The starting design is a helical minibinder of 72 residues, modelled against the eukaryotic hydrolase RBBP9.

Target sequence: MDMEEVKVVIVPGNGAGNVEAANWYGWLHYKLKENNVKSILRNMPDPITARESVWLPFMQDELGCDENTIIVGHSSGAEAAMRYTETHKVKGIVLVSACVTDLGDANERASGYYNRLWQWDSIRANTGFIAQYGSTDDPFIPWLEQKEVADQLNSNLFKFEDKGHFMNTAFPELLAFLKSVL

Starting binder sequence: DEERRRRLAAVMRRAVREVGYNRDPDELLRRMARLGREEGFSDEEIIDFARALMRDRGFDFTEEELRRRMGL

Here is the predicted structure of the unmutated complex.
Amino acid sequence: MDMEEVKVVIVPGNGAGNVEAANWYGWLHYKLKENNVKSILRNMPDPITARESVWLPFMQDELGCDENTIIVGHSSGAEAAMRYTETHKVKGIVLVSACVTDLGDANERASGYYNRLWQWDSIRANTGFIAQYGSTDDPFIPWLEQKEVADQLNSNLFKFEDKGHFMNTAFPELLAFLKSVL
Amino acid sequence: DEERRRRLAAVMRRAVREVGYNRDPDELLRRMARLGREEGFSDEEIIDFARALMRDRGFDFTEEELRRRMGL
């Protein structure tokens, strides 16, 4: 029986630029390393549009996503995690500020994540767990889209009313959750 | 009303994409003001969105502070 190291791959939202300085990504990355958890956080190619055709191969080939990976995806990164998991086995996914449509936004439409049905059954079959962080006051993502993701995936939903789009600089709740499943 | 709110969110999402997750809020605020006006939103609509978003980032700016920072 092969013993393979579990790793956390953090997939940011589009527009992040320097991901170590954006939102909670760097904070989480270094907290995981302090706890001896392998953590991958890299600047993404095509960072503005986050095209599926670019991000999914990058997640596979450069970030090393595999069956021992927990993918933590924020915003566009949550959709990338879901699309990746339609066709690849992973250890788990954590979805932060997820949505199901292009929100009527041409840049999001150009990304390619929203031009076909979501394969919810395949996602559920390919991951060991699904956790989701959503906030009803998110100014970018309507709550009903966040709820649809939770309902379709039967996610372990952590629902908030005051976290907006999760652009906070520290995320202790997520760190605690990850520790509980590692 | 819902459609208009969605349009405003799209414009403000564009501002975030163009500026990035900058620690200095003024660059983002100025971009939100410029794009919001270009797309035909009122200063009040722009300020209300900016206040909510900045609170999310840990800034509790007043309307007066936002007007000054945003040039509105």

The binder rests mainly on its first and third helices, against a target surface made largely of loops. From helix 1, A10 touches target D105, R13 forms a salt bridge with D105 and lies against L103, E108 and F140, and R17 pairs with D105 and E108. In the following loop, binder Y21 meets target A22, N23 and M167. From helix 3, F49 and L53 cover the nonpolar target residues P139, F140 and M167, while R55 pairs with D137, D56 lies against G164, and R57 leans on M167.

All the structures and binding effects here come from computation, and none has been measured. Each variant is made from the running best and compared with it.

Does R68->E compromise recognition of the target? No, predicted recognition is essentially unaffected. Binder position 68 is in helix 4 and makes no lasting contact with the target as either arginine or glutamate, which probably explains why reversing its charge matters so little. A backbone hydrogen bond appears between binder Y21 and target G15, without a clear benefit. The starting design remains the running best.

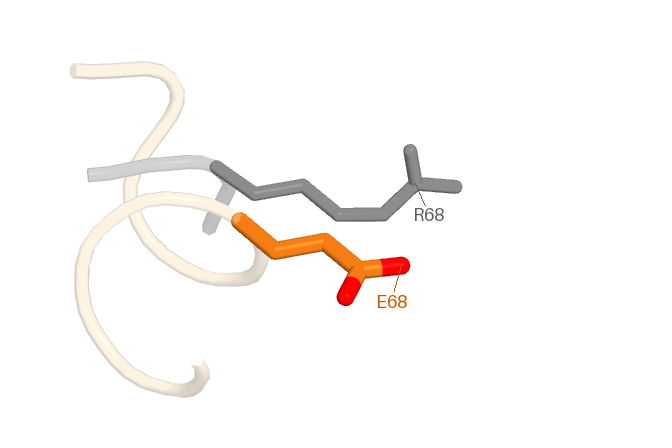
R68->E, with no target residue near enough to draw; close-ups show the old side chain in gray, the new one in orange and target residues in blue. Only one of the repeated predictions is pictured each time, with dashes for its possible hydrogen bonds; a bond that most other predictions lack is treated as absent in the text.

Should I expect R6->H together with D56->R to boost binding? Yes, a boost is predicted. In helix 1, R6 only grazes target L103 and G104, and H6 has no steady partner. In helix 3, D56 lies on target G164 and hydrogen-bonds to the backbone of H165, whereas R56 rests on K163 and forms a salt bridge with D137, which binder R55 gives up. Binder V16 also gains target M167, and A10 loses D105. Replacing an acid with a base near D137 is chemically plausible, but neither substitution is tested alone, so the credit cannot be divided. Both are carried forward.

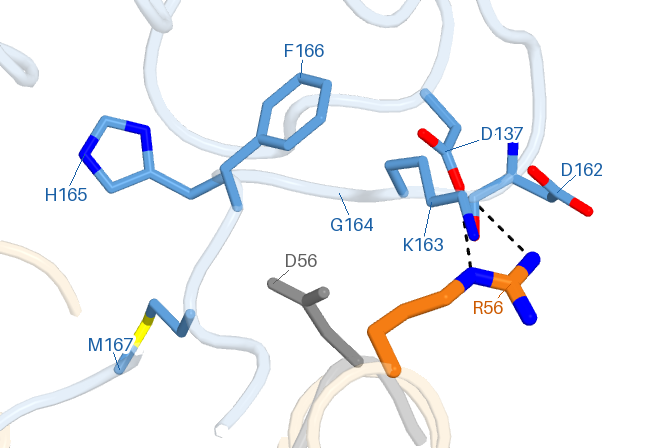
D56->R beside target D137 and the stretch from D162 to M167.

With E3->A, does the binder become less sticky toward the target? No, it is predicted to be about equally sticky. Binder position 3, near the start of helix 1, stays clear of the target before and after, so the glutamate has no evident interaction to lose. The running best is unchanged.

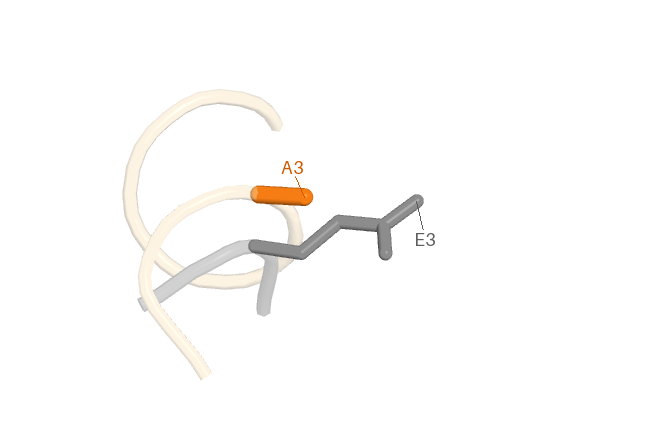
E3->A, with no target residue close enough to be shown.

Does R57->A compromise recognition? No, modelled recognition improves. At this helix 3 position, the arginine lies against target M167 and hydrogen-bonds to its backbone. Alanine gives up the hydrogen bond but still touches M167. The likely reading is that a methyl group is enough here, and that fitting in a long, charged side chain costs more than its hydrogen bond returns. A57 joins the running best.

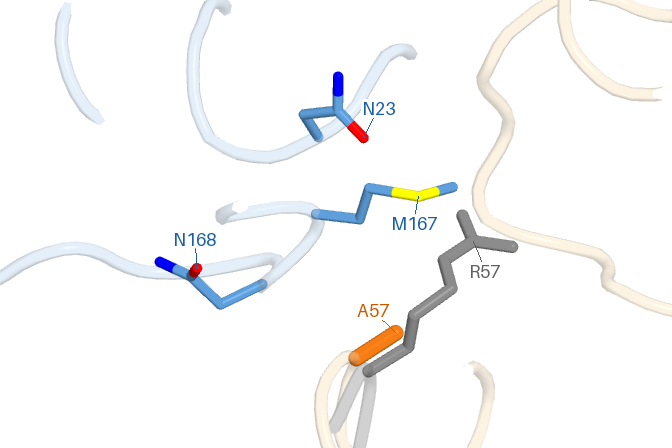
R57->A near target N23, M167 and N168.

Should I expect V16->I, R17->F and A57->R, made together, to boost binding? No, expect a steep decline in predicted binding. In helix 1, I16 touches target F140 just as valine does. F17, however, holds none of the arginine's contacts, which include salt bridges to target D105 and E108 and packing against N14, I48 and N107. The binder settles in a different pose, with R57 hydrogen-bonding to target G15 and G17 instead of resting on M167. Both the lost charge at 17 and the added bulk at 57 could contribute, and this variant cannot separate them. None of the three is kept.

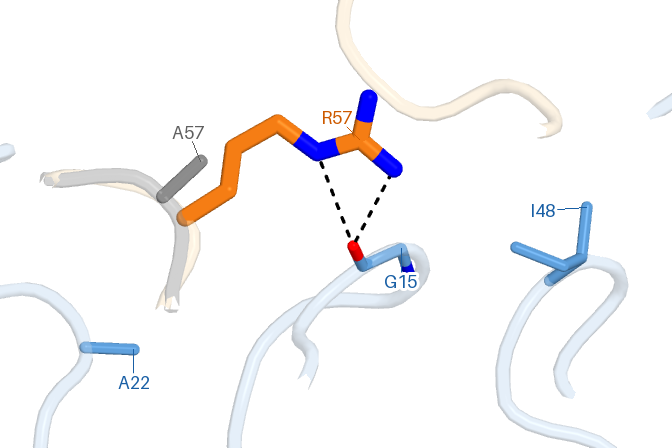
A57->R with the two binders superimposed, near target G15, A22 and I48.

With R17->L alone, does the binder become less sticky? Yes, the prediction is that it becomes far less sticky. Leucine keeps a contact with target N14 but loses I48, N107 and the salt bridges to D105 and E108. New contacts from binder Y21 to target H165 and from binder N22 to target A22 do not make up for this. The acidic patch appears to need a long, positively charged partner, which neither leucine nor phenylalanine can be. R17 stays.

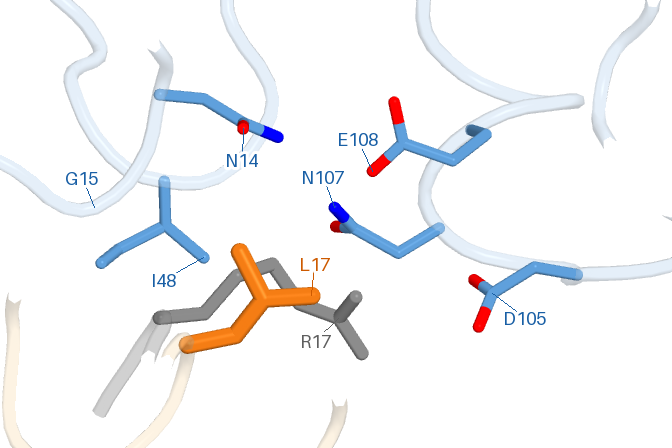
R17->L among target N14, G15, I48, D105, N107 and E108.

Does A57->K compromise recognition? Yes, computed recognition is severely compromised. The binder takes up another pose, in which position 57 has left target M167 and makes a backbone hydrogen bond with G17. Since this is the only substitution, it strengthens the inference that a long basic side chain fits poorly beside M167. The running best keeps its alanine.

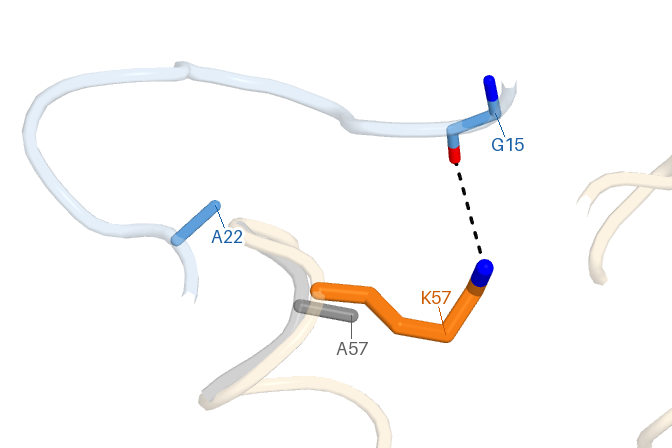
A57->K with the two binders superimposed, near target G15 and A22.

Should I expect F49->W to boost binding? No, a large decline is predicted. Tryptophan at this helix 3 position touches target P139 and F140, as phenylalanine does, but binder L53, a turn further along, loses its contact with F140. The larger ring system may hold the helix away from the nonpolar patch, so that extra size spoils the neighbouring fit. F49 is retained.

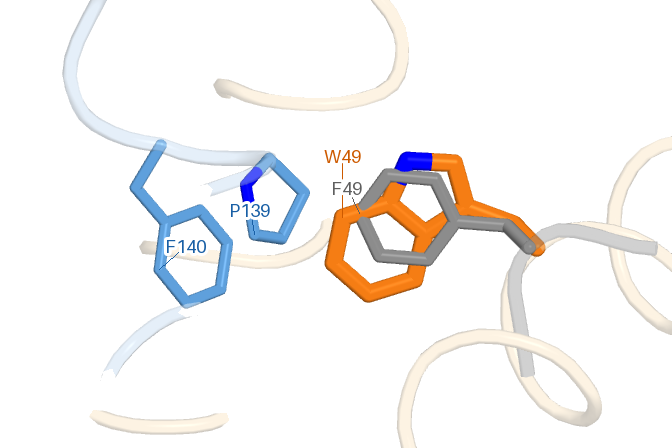
F49->W against target P139 and F140.

With R56->S, does the binder become less sticky? No, it is predicted to become stickier. The arginine has a salt bridge with target D137, a hydrogen bond to the backbone of D162, and packing from D162 through G164. Serine keeps only G164 of these, but hydrogen-bonds to the backbone of H165, and its own backbone bonds with M167 and N168. Elsewhere, binder A52 gains target P139, and binder A10 and R13 pack against D105. A small polar residue seems to let helix 3 nestle against this target loop, a fit worth more than the salt bridge. S56 is carried forward.

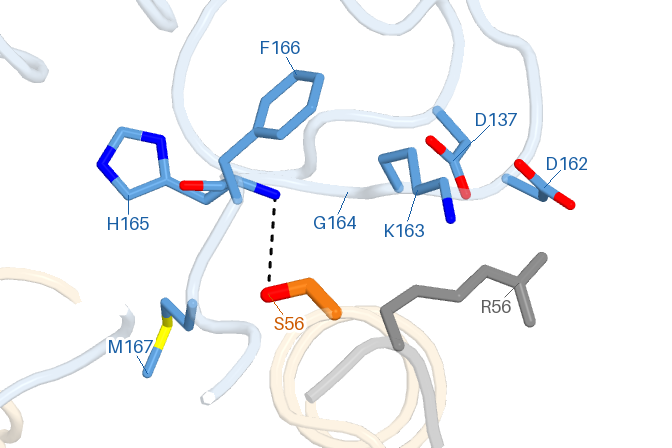
R56->S beside target D137 and the loop from D162 to M167.

Does combining A52->S with A57->K compromise recognition? Yes, predicted recognition is much poorer. In helix 3, A52 packs against target P139, whereas the more polar S52 only brushes P139 and D137. K57 still touches M167 this time, so the contacts alone hardly explain the size of the drop. Lysine at 57 is a reasonable suspect, given its effect on its own, but the serine's share is unknown. Neither is adopted.

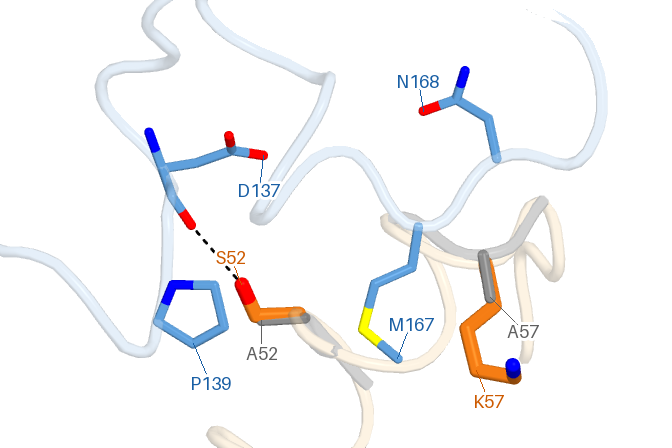
A52->S and A57->K near target D137, P139, M167 and N168.

Should I expect A57->D to boost binding? No, expect modelled binding to decline. Aspartate makes only glancing contact with target M167, N168 and T169. Binder S56 loses its backbone hydrogen bond with M167 and A10 loses target D105, although binder R55 picks up D162. With a short acid also faring worse than alanine, position 57 appears to favor a side chain that is both small and uncharged. A57 remains.

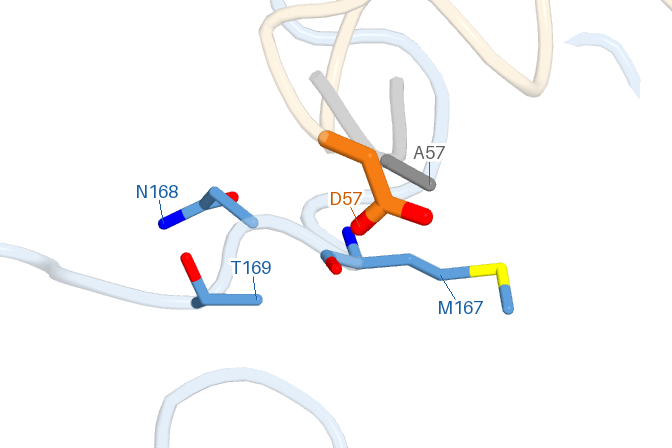
A57->D beside target M167, N168 and T169.

With R13->F and L53->F, does the binder become less sticky? Yes, it is predicted to be far less sticky, and no reliable bound pose emerges. In the running best, R13 of helix 1 forms a salt bridge with target D105, hydrogen-bonds to the backbone of F140, and packs on both and on L103. L53 of helix 3 covers target P139, F140 and M167. Phenylalanine cannot supply the arginine's polar bonds and may crowd the leucine's site, but without a trustworthy pose these are conjectures, and neither substitution can be singled out. Both are set aside.

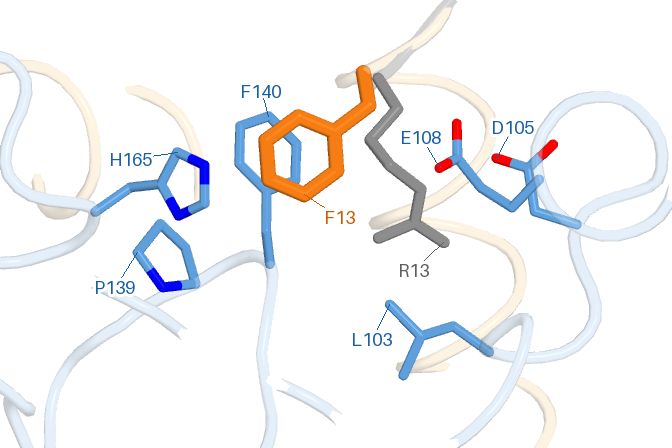
R13->F with the two designs superimposed, near target L103, D105, E108, P139, F140 and H165.

Does A10->I compromise recognition? No, computed recognition improves. Both residues touch target D105, and the differences lie around them in helix 1. Binder H6 now packs on target L103 and hydrogen-bonds to its backbone. Binder R13 gains a hydrogen bond to target S75 while ceasing to pack on L103 and D105, and binder M12 leaves F140. The larger, branched side chain may reseat the helix in a way that suits its neighbours. I10 enters the running best.

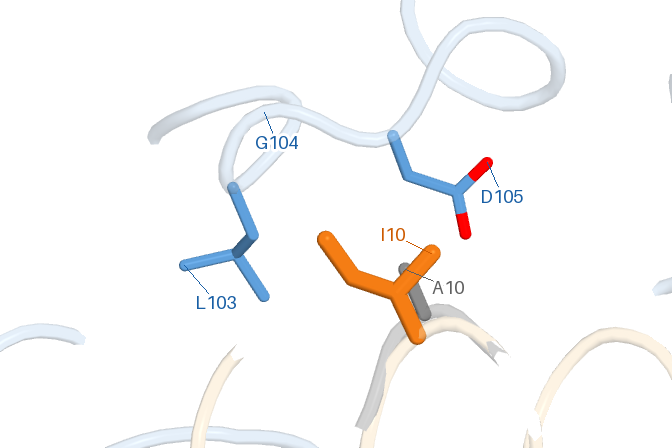
A10->I next to target L103, G104 and D105.

Should I expect V19->T, R37->K and A52->R together to boost binding? Yes, the prediction is a boost. These binder positions lie in helices 1, 2 and 3 respectively, and none holds a steady target contact in either the running best or the variant. Binder V16 gains target M167, and R17 loses I48. The contacts do not explain the improvement, nor can it be assigned to any one substitution. All three are carried forward.

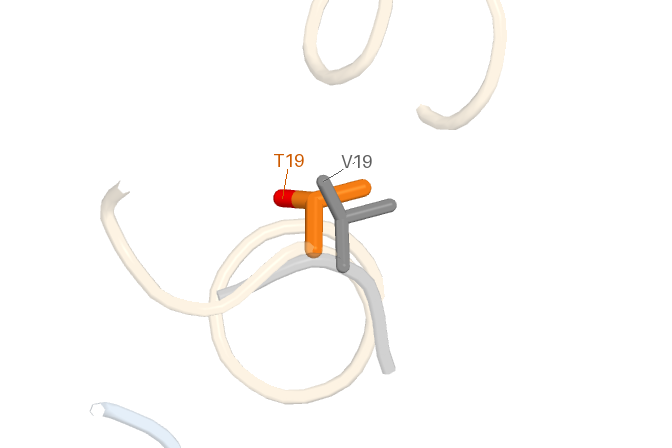
V19->T, with no target residue within drawing range.

With I10->V, R23->I and A57->K, does the binder become less sticky? Yes, much less sticky, according to the prediction. V10 still touches target D105, and K57 still touches M167. In the binder loop after helix 1, R23 packs on target A21 and T169 and hydrogen-bonds to the backbone of A21, all of which I23 loses. Binder Y21 shifts from target G13 toward N14 and G15, and binder N22 meets A21, while binder V16 loses M167 and R17 loses N14. The lost loop contacts may matter, but lysine at 57 is again present, so the effects at 10 and 23 remain unresolved. The running best stands.

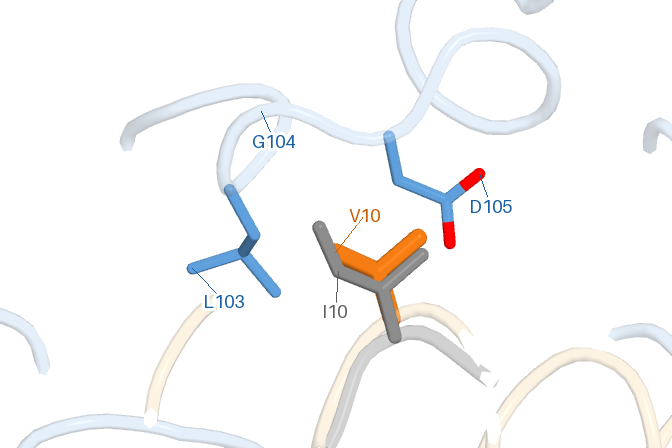
I10->V next to target L103, G104 and D105.

The best design overall carries R6->H, A10->I, V19->T, R37->K, A52->R, D56->S and R57->A. Its predicted binding is far better than that of the starting design, and its interface is modelled with confidence.

Final binder sequence: DEERRHRLAIVMRRAVRETGYNRDPDELLRRMARLGKEEGFSDEEIIDFARRLMRSAGFDFTEEELRRRMGL

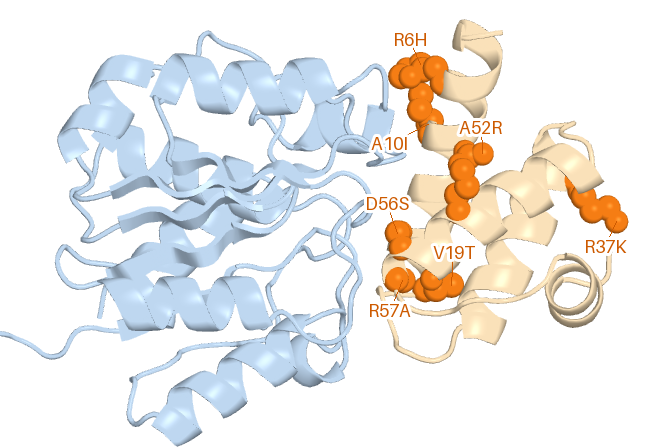
The whole final complex, with the target in pale blue, the binder in pale orange and side chains that differ from the start as orange spheres.

The predictions favor a binder that meets the target's acidic D105 and E108 with positive charge. Arginine at binder position 17 has the clearest support, and both nonpolar replacements fare badly. R13, which in the final design pairs with target E108 and reaches S75 and F140, also looks worth keeping, though it is never changed alone. Beside them, isoleucine is preferred to alanine at 10, with H6 resting on target L103.

The target's nonpolar P139, F140 and M167 are covered by binder V16, F49 and L53, and enlarging F49 to tryptophan is strongly disfavored. Binder Y21 and R23 extend the interface to the target's G13 to N23 region, although their individual worth is untested.

Against the target loop from K163 to N168, the predictions favor small side chains: serine at binder position 56, even though it touches only K163 in the final model, and alanine at 57. Charged residues at 57 are best avoided, especially lysine. The substitutions at binder positions 3 and 68, away from the interface, make little predicted difference.